# Mutating an antibody against ribosomal silencing factor RsfS

The target is RsfS from Desulfomicrobiaceae: MENKMQEIVAWLDGKKGQDIVAMDVSGHTSLCDVVILVTALSARHAQAMAEDLGLYFRQHGWPVLGVEGMALGEWVLLDGGDVVVHVFVDEVRQRYNLEGMYAQAPRLWPRP

The starting binder is an antibody Fv: VH: EVQLVESGGGLVQPGGSLRLSCAASGFTLRIHVMHWVRQAPGKGLEWVAYIRTIGSKTSYADSVKGRFTISADTSKNTAYLQMNSLRAEDTAVYYCARVLKKLTPGLDYWGQGTLVTVSS VL: DIQMTQSPSSLSASVGDRVTITCRASQSIYNVLAWYQQKPGKAPKLLIYSASTLHSGVPSRFSGSRSGTDFTLTISSLQPEDFATYYCQQGYNKHLTFGQGTKVEIK

Predicted starting complex, target first:
Amino acid sequence: MENKMQEIVAWLDGKKGQDIVAMDVSGHTSLCDVVILVTALSARHAQAMAEDLGLYFRQHGWPVLGVEGMALGEWVLLDGGDVVVHVFVDEVRQRYNLEGMYAQAPRLWPRP
Amino acid sequence: EVQLVESGGGLVQPGGSLRLSCAASGFTLRIHVMHWVRQAPGKGLEWVAYIRTIGSKTSYADSVKGRFTISADTSKNTAYLQMNSLRAEDTAVYYCARVLKKLTPGLDYWGQGTLVTVSS
Amino acid sequence: DIQMTQSPSSLSASVGDRVTITCRASQSIYNVLAWYQQKPGKAPKLLIYSASTLHSGVPSRFSGSRSGTDFTLTISSLQPEDFATYYCQQGYNKHLTFGQGTKVEIK
């Protein structure tokens, strides 16, 4: 998981993703083990990054169980089963505050 | 059409065992988080357990921990609840339900329920 | 565990009435709250998720709101099919918890 998370973070950074955060939520939610948050520069950038992320997962043999929010692109979720990646425009990221929601979860990235 | 069908309920003596089944159709159980929720006659809803087969995660309510085991057979698209050391307070209708979506959590589909009665 | 305190436990109302039901969480759960309707002998039906988003097929007379840890379900004009028991449910952590329920009865 740690290496998988680090590879995804590096990939997102290479795609100009902003403010990347990864959290170990395995003790806090039933939905997944790791949540990764990234801010896209625009809705179109979020859509493009999410599409490419799906291909990237497939190339690594990682499951892609679904994608949500692609139509508007303001909040796109890629469901990798044990890892979930949330791609936001900044305004929407601030409104939903998933970082605050998981404030008690161990931070995996940026490193403490 | 999404459908969940519980089965395996019945009358059992205290200390006995039952296995409940939750047969899913219209969706792939493996990619969803599944819950068991129970309701004692005339009472409210009580969460029992969940399973996420991706990553092999389970958790249980304190009231059933150590006595109940949730599992799934993805080849049969079916979840199970093994109930051991049953007590009178376990008497309830047992529902299985699925999580709506990871972006928007909630339990969007529920089965009809199966009644478990624990009585001498 | 996060406790959900739901009130009232029951209420009597007439068709056309505005009905409000409240839930209070014992800690912040952000907007991770769902509302369910349950009729006798039936499974619960999801009405609202994420505190205020209507589930598909739910009539627009139902609405949900949040103020801090207080959550409200409103039925703007009660219909004959709305006489039921309503539950809130937090999904913030792994262990879901439900409110005690509110029975809405014919006056």

Numbering runs sequentially along each chain, without an antibody scheme. The site on the target spans a loop from S26 to D33, strands carrying L65, E68, W75, L77 and D79, a turn at G81, and helical G100 and M101.

Nothing here is measured in a lab: every structure and outcome is a computed prediction. Each step mutates the best design so far, called the template.

## Step 1: Heavy V99Y and K102D

Both positions lie in CDR-H3. Heavy V99 grazes target L31, while heavy K102 forms a salt bridge with target D79 and hydrogen bonds to L31, G81 and E68.

Predicted binding deteriorates sharply, so the template stays. Heavy Y99 rests against target L31, but heavy D102 only brushes it. Putting a negative charge near target D79 is the likely problem, though the tyrosine may contribute.

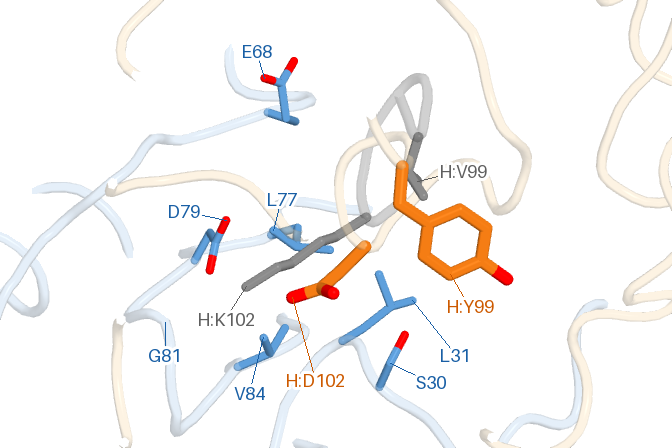
Heavy K102D and V99Y near target L31, E68, D79 and G81, with old side chains gray, new ones orange and target residues blue. In every panel, a dashed line is a polar contact in that particular model; the text counts only contacts that most of the models share.

## Step 2: Light G91D

Light G91, in CDR-L3, has no lasting contact with the target.

With this mutation, the binder may well bind less avidly, and the prediction leaves the template in place. The aspartate skims target H28 and S30, perhaps bringing charge to the interface without a partner.

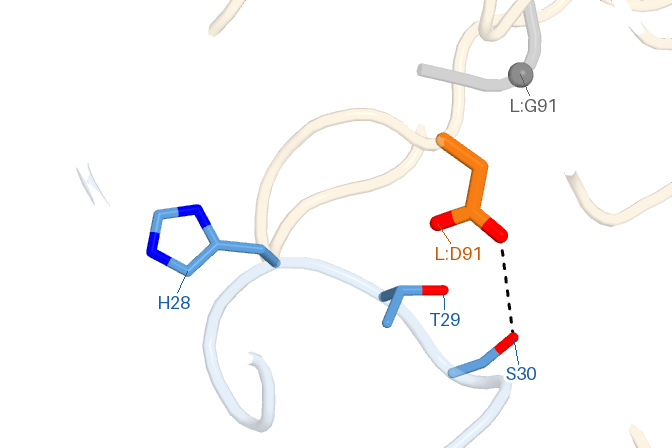
Light G91D beside target H28, T29 and S30.

## Step 3: Heavy K57R and K101S

Heavy K57, in CDR-H2, forms a salt bridge with target D33. Heavy K101, in CDR-H3, leans on target E68.

The template is outperformed in predicted binding, and this variant replaces it. Heavy R57 keeps the bridge and also presses against target D33, while heavy S101 lightly touches L31 and E68. Arginine's broad charged tip may suit the aspartate, or serine may relieve crowding.

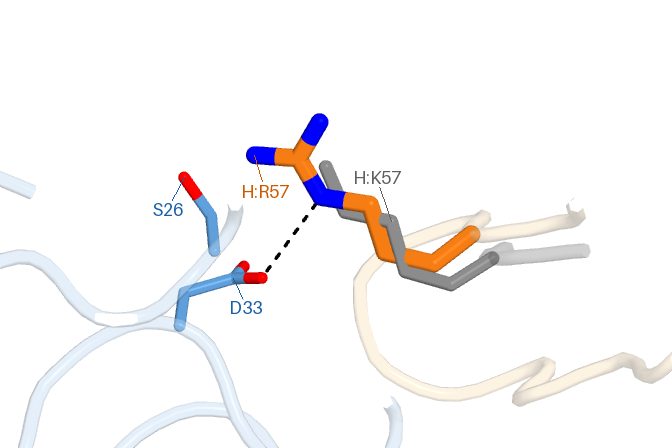
Heavy K57R with target S26 and D33.

## Step 4: Heavy S101L and light K94Y

Heavy S101 makes only faint contacts. Light K94, in CDR-L3, lies along target G27, T29 and S30 and shares a backbone hydrogen bond with H28.

Predicted affinity falls steeply, and both mutations are dropped. The complex cannot be modelled reliably, so there are no contacts to explain the loss.

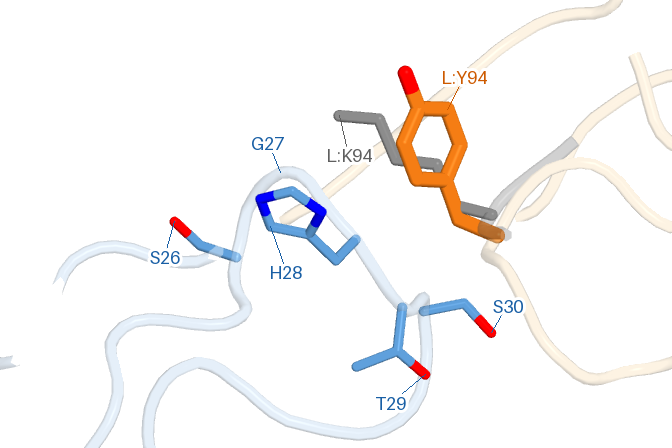
Light K94Y by the target loop from S26 to S30.

## Step 5: Heavy I31N and light N93S

Heavy I31, in CDR-H1, sits against target L65. Light N93, in CDR-L3, grazes target H28.

Computed binding goes up, and the pair joins the template. Heavy N31 still meets target L65, light S93 brushes H28 and T29, and heavy I54 now reaches D82. These small shifts do not clearly explain the gain.

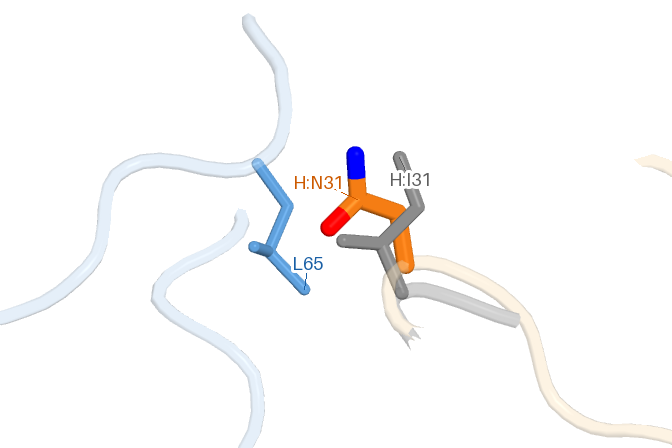
Heavy I31N next to target L65.

## Step 6: Heavy R52M and light Y92V

Heavy R52, in CDR-H2, bridges to target D33, hydrogen bonds to the S30 backbone and contacts L31 and C32. Light Y92, in CDR-L3, covers target M101 and bonds to its backbone.

Following these mutations, predicted binding is greatly reduced, and the template stands. Heavy M52 retains only target C32, and light V92 touches M101 without the bond. Both nonpolar replacements give up polar anchors, so either could be responsible.

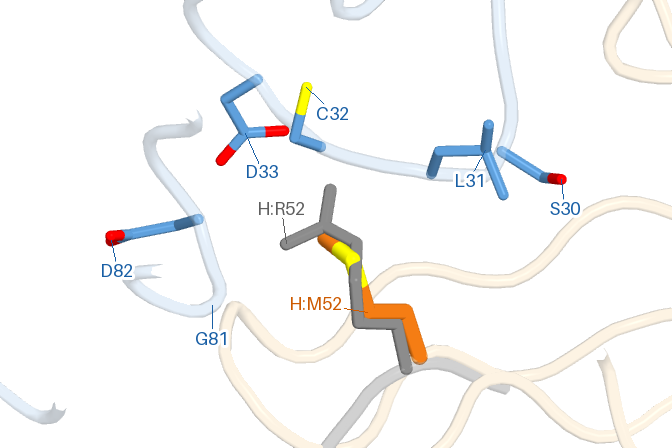
Heavy R52M facing target S30, L31, C32 and D33.

## Step 7: Heavy K102N

Heavy K102 pairs with target D79 and hydrogen bonds to the backbones of L31 and G81.

Modelled binding deteriorates badly, so lysine stays. Asparagine touches target D79 but loses the bridge and both bonds, and neighboring heavy L103 trades W75 for V84. Since even a neutral replacement costs so much alone, the position probably needs lysine's reach and positive charge.

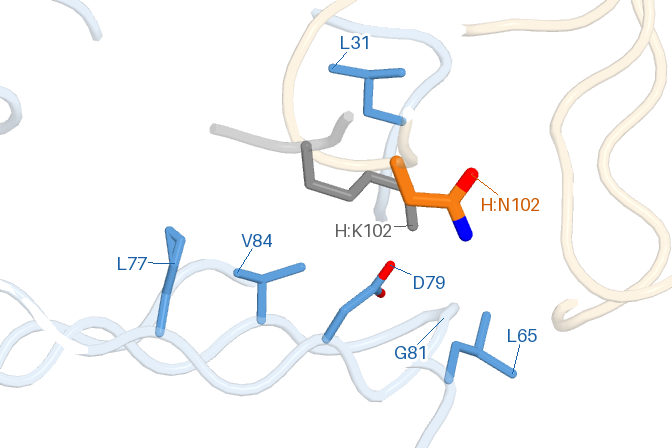
Heavy K102N among target L31, L77, D79 and G81.

## Step 8: Heavy T28I, heavy T104S and light V32N

Heavy T28 (CDR-H1) and T104 (CDR-H3) make no consistent target contact. Light V32 (CDR-L1) rests on target M101.

This variant is predicted to bind more avidly and becomes the template. The new heavy residues still lack regular contacts, light N32 only grazes target M101, and heavy P105 leaves L31. The contacts do not account for the improvement.

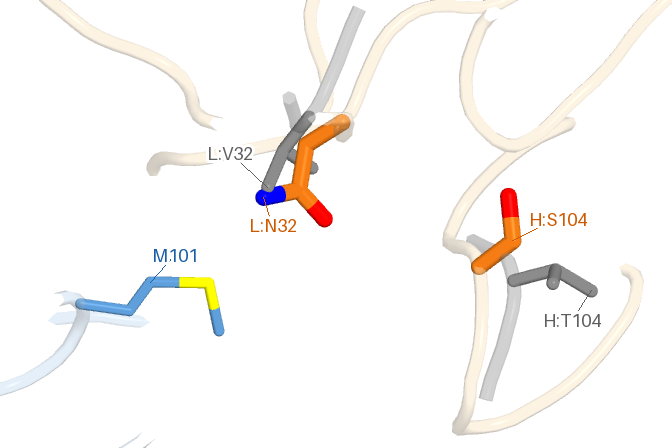
Light V32N and heavy T104S, shown with target M101.

## Step 9: Heavy S101Y

Heavy S101 lightly touches target L31 and E68.

The template remains by far the better predicted binder. Tyrosine adds no firm contact. Heavy P105 regains target L31, but heavy K102 loses V84 and heavy L103 loses its packing with E68. A bulky, rigid ring seems to disturb its CDR-H3 neighbors.

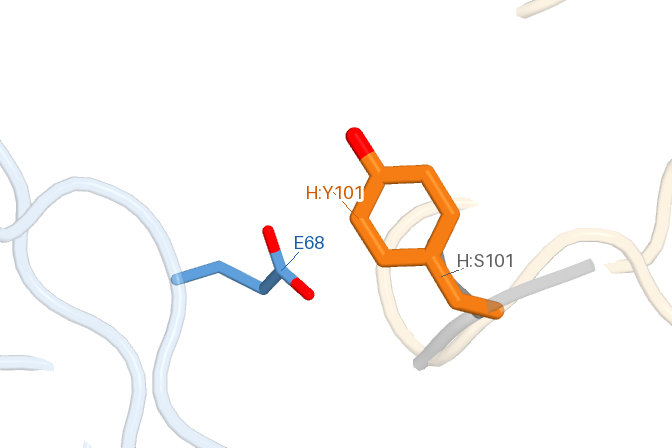
Heavy S101Y near target E68.

## Step 10: Heavy I54K and light Y30N

Heavy I54, in CDR-H2, nestles against target L65, G81 and D82. Light Y30, in CDR-L1, lies over target G100 and M101 and bonds to the G100 backbone.

Expected affinity falls a long way, and neither mutation is kept. Heavy K54 merely skims its patch, with no bridge to target D82, and light N30 loses the G100 bond. Both sites plausibly prefer a substantial nonpolar surface.

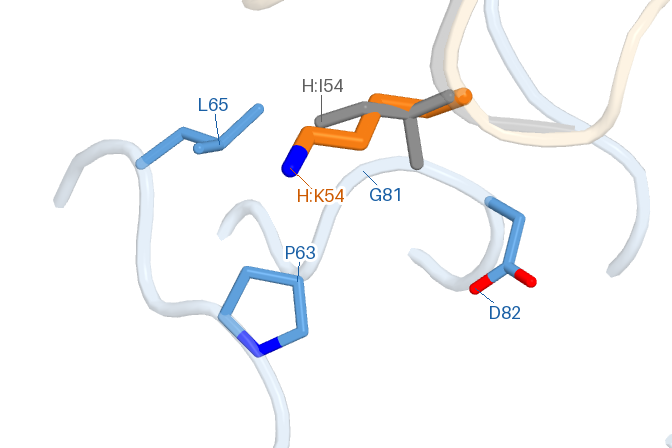
Heavy I54K with target P63, L65, G81 and D82.

## Step 11: Heavy V33L, heavy Y50P and light S93N

Heavy V33 (CDR-H1) brushes target S30 and L31, heavy Y50 (CDR-H2) leans on S30, and light S93 grazes H28.

Predicted binding goes down heavily, leaving the template unchanged. Heavy L33 makes firmer contact and light N93 stays marginal, but heavy P50 nearly loses target S30 and heavy R57 loses its D33 bridge. Proline, which restricts the backbone, may distort CDR-H2, although it is not tested alone.

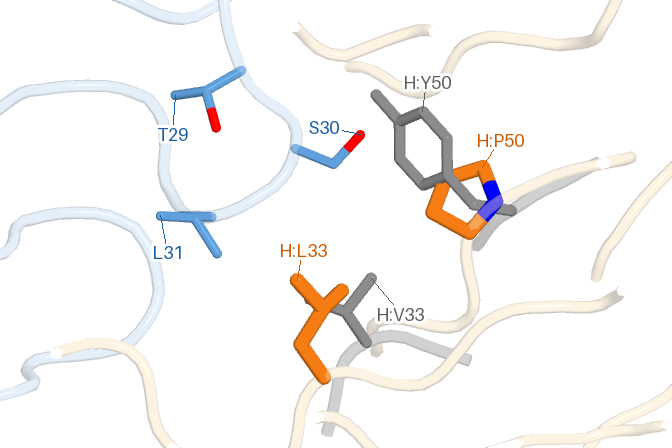
Heavy V33L and Y50P beside target T29, S30 and L31.

## Step 12: Heavy L103V, light S93G and light K94Y

Heavy L103, in CDR-H3, fits against target E68, W75 and L77. Light S93 grazes target H28, and light K94 bonds to it backbone to backbone.

Computed binding is strongly reduced, and all three are discarded. Heavy V103 only brushes leucine's partners, light G93 stays marginal, and light Y94 follows the target loop without the backbone bond. Valine is probably too short, though the light mutations may share the cost.

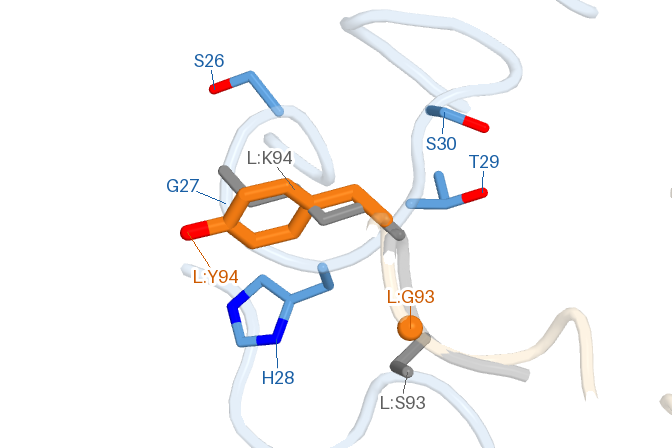
Light K94Y and S93G along target S26 to S30.

## Step 13: Heavy R57W and light Y92S

Heavy R57 bridges to target D33, and light Y92 holds target M101 through packing and a hydrogen bond.

Predicted binding deteriorates greatly, so the template stays. Heavy W57 only grazes target D33, light S92 leaves M101, and light Y30 loses its G100 bond. Removing a charge pair and an aromatic anchor likely loosens both chains' hold.

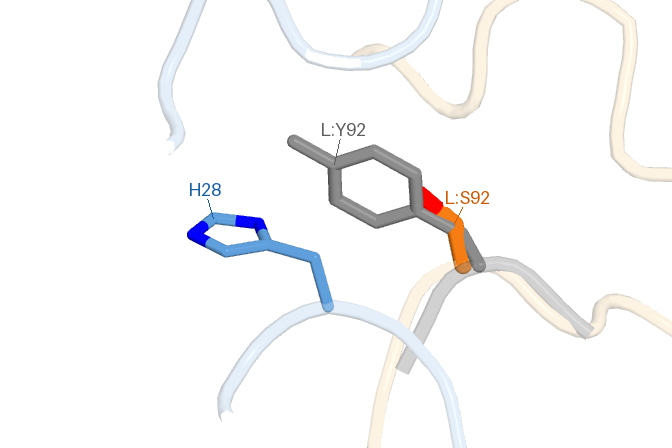
Light Y92S near target H28, with the old binder laid onto the new pose.

## Step 14: Heavy V33E and light Y30T

Heavy V33 sits at the edge of target S30 and L31. Light Y30 covers target G100 and M101.

The binder is expected to bind far less avidly, and the pair is dropped. No trustworthy pose emerges, so blaming a charge near target L31 or the missing ring would be conjecture.

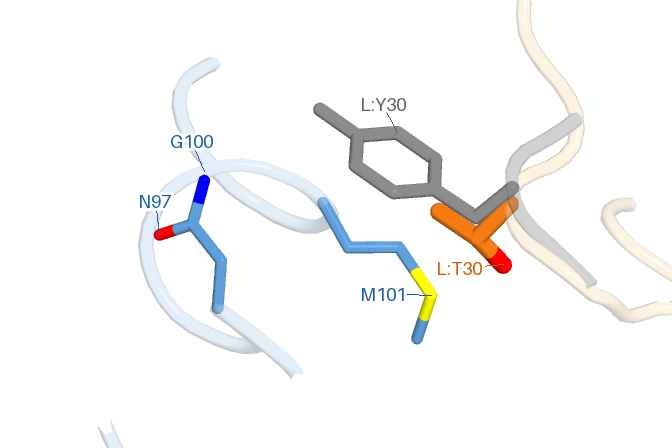
Light Y30T with target N97, G100 and M101, with the variant laid onto the earlier design's pose.

## Step 15: Heavy L100M

Heavy L100, in CDR-H3, makes no persistent target contact.

The variant outperforms the template in predicted binding and takes its place. Methionine makes no lasting contact either, but heavy S101 and the heavy L103 backbone now hydrogen bond to target E68, and heavy V33 settles against L31. The unbranched side chain may let CDR-H3 seat better.

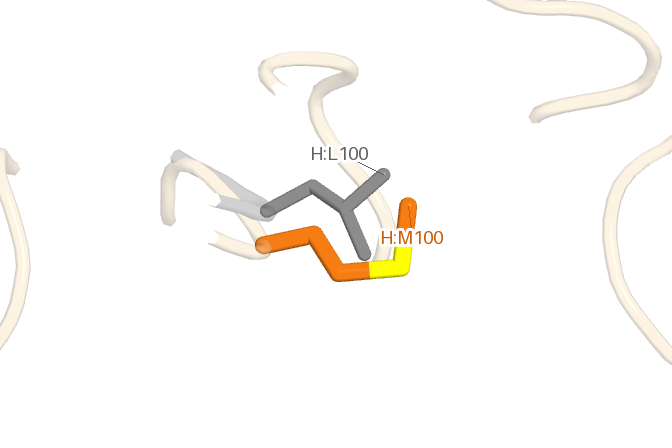
Heavy L100M, with no target residue close enough to draw.

## Step 16: Heavy V33T, heavy S101N and light K94L

Heavy V33 contacts target S30 and L31, heavy S101 bonds to E68, and light K94 lies against G27 and T29.

Predicted affinity falls markedly, and the template is retained. Heavy T33 and light L94 gain bonds to the backbones of target S30 and H28, respectively, but heavy N101 and L103 both lose E68. That loss may outweigh the gains.

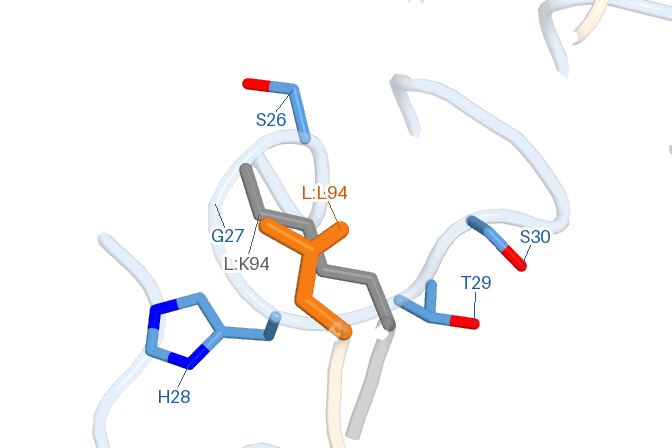
Light K94L against target S26 to S30.

## The resulting design

The best design comes from step 15. It carries heavy T28I, I31N, K57R, L100M, K101S and T104S with light V32N and N93S. Its interface is confidently modelled, and it is predicted to bind far better than the start.

Its sequence is: VH: EVQLVESGGGLVQPGGSLRLSCAASGFILRNHVMHWVRQAPGKGLEWVAYIRTIGSRTSYADSVKGRFTISADTSKNTAYLQMNSLRAEDTAVYYCARVMSKLSPGLDYWGQGTLVTVSS VL: DIQMTQSPSSLSASVGDRVTITCRASQSIYNNLAWYQQKPGKAPKLLIYSASTLHSGVPSRFSGSRSGTDFTLTISSLQPEDFATYYCQQGYSKHLTFGQGTKVEIK

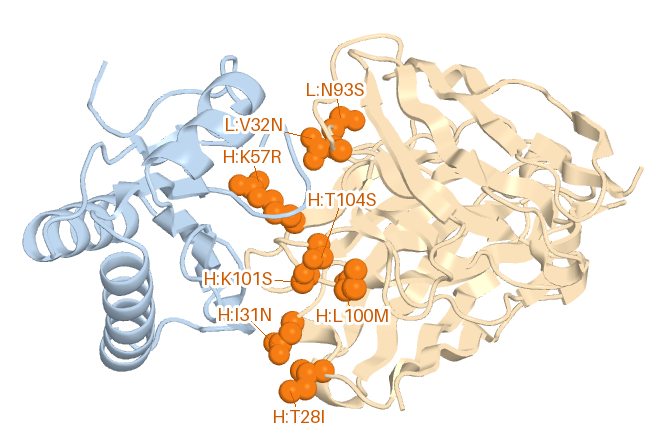
The whole final complex, with the target pale blue, the binder pale orange and side chains that differ from the start as orange spheres.

## What this target wants

The predictions favor long, positive side chains at the target's aspartates: heavy K102 for D79, and heavy R52 and R57 for D33. They favor small, polar heavy S101 beside target E68, supported indirectly by heavy M100. Single mutations back the choices at heavy 100, 101 and 102, while most other preferences are inferred from combinations.

Around these polar contacts, the models favor aliphatic heavy L103 against target W75 and L77, heavy I54 against L65, and heavy V33 against L31. Tyrosines suit heavy 50, by target S30, and light 30 and 92, where they both cover the G100 and M101 region and bond to its backbone.

The predictions argue against acidic or neutral replacements for heavy K102, a ring at heavy 101, and aspartate at light 91. More tentatively, avoid proline at heavy 50, shortening heavy L103 or the two light tyrosines, and replacing light K94 along the target loop.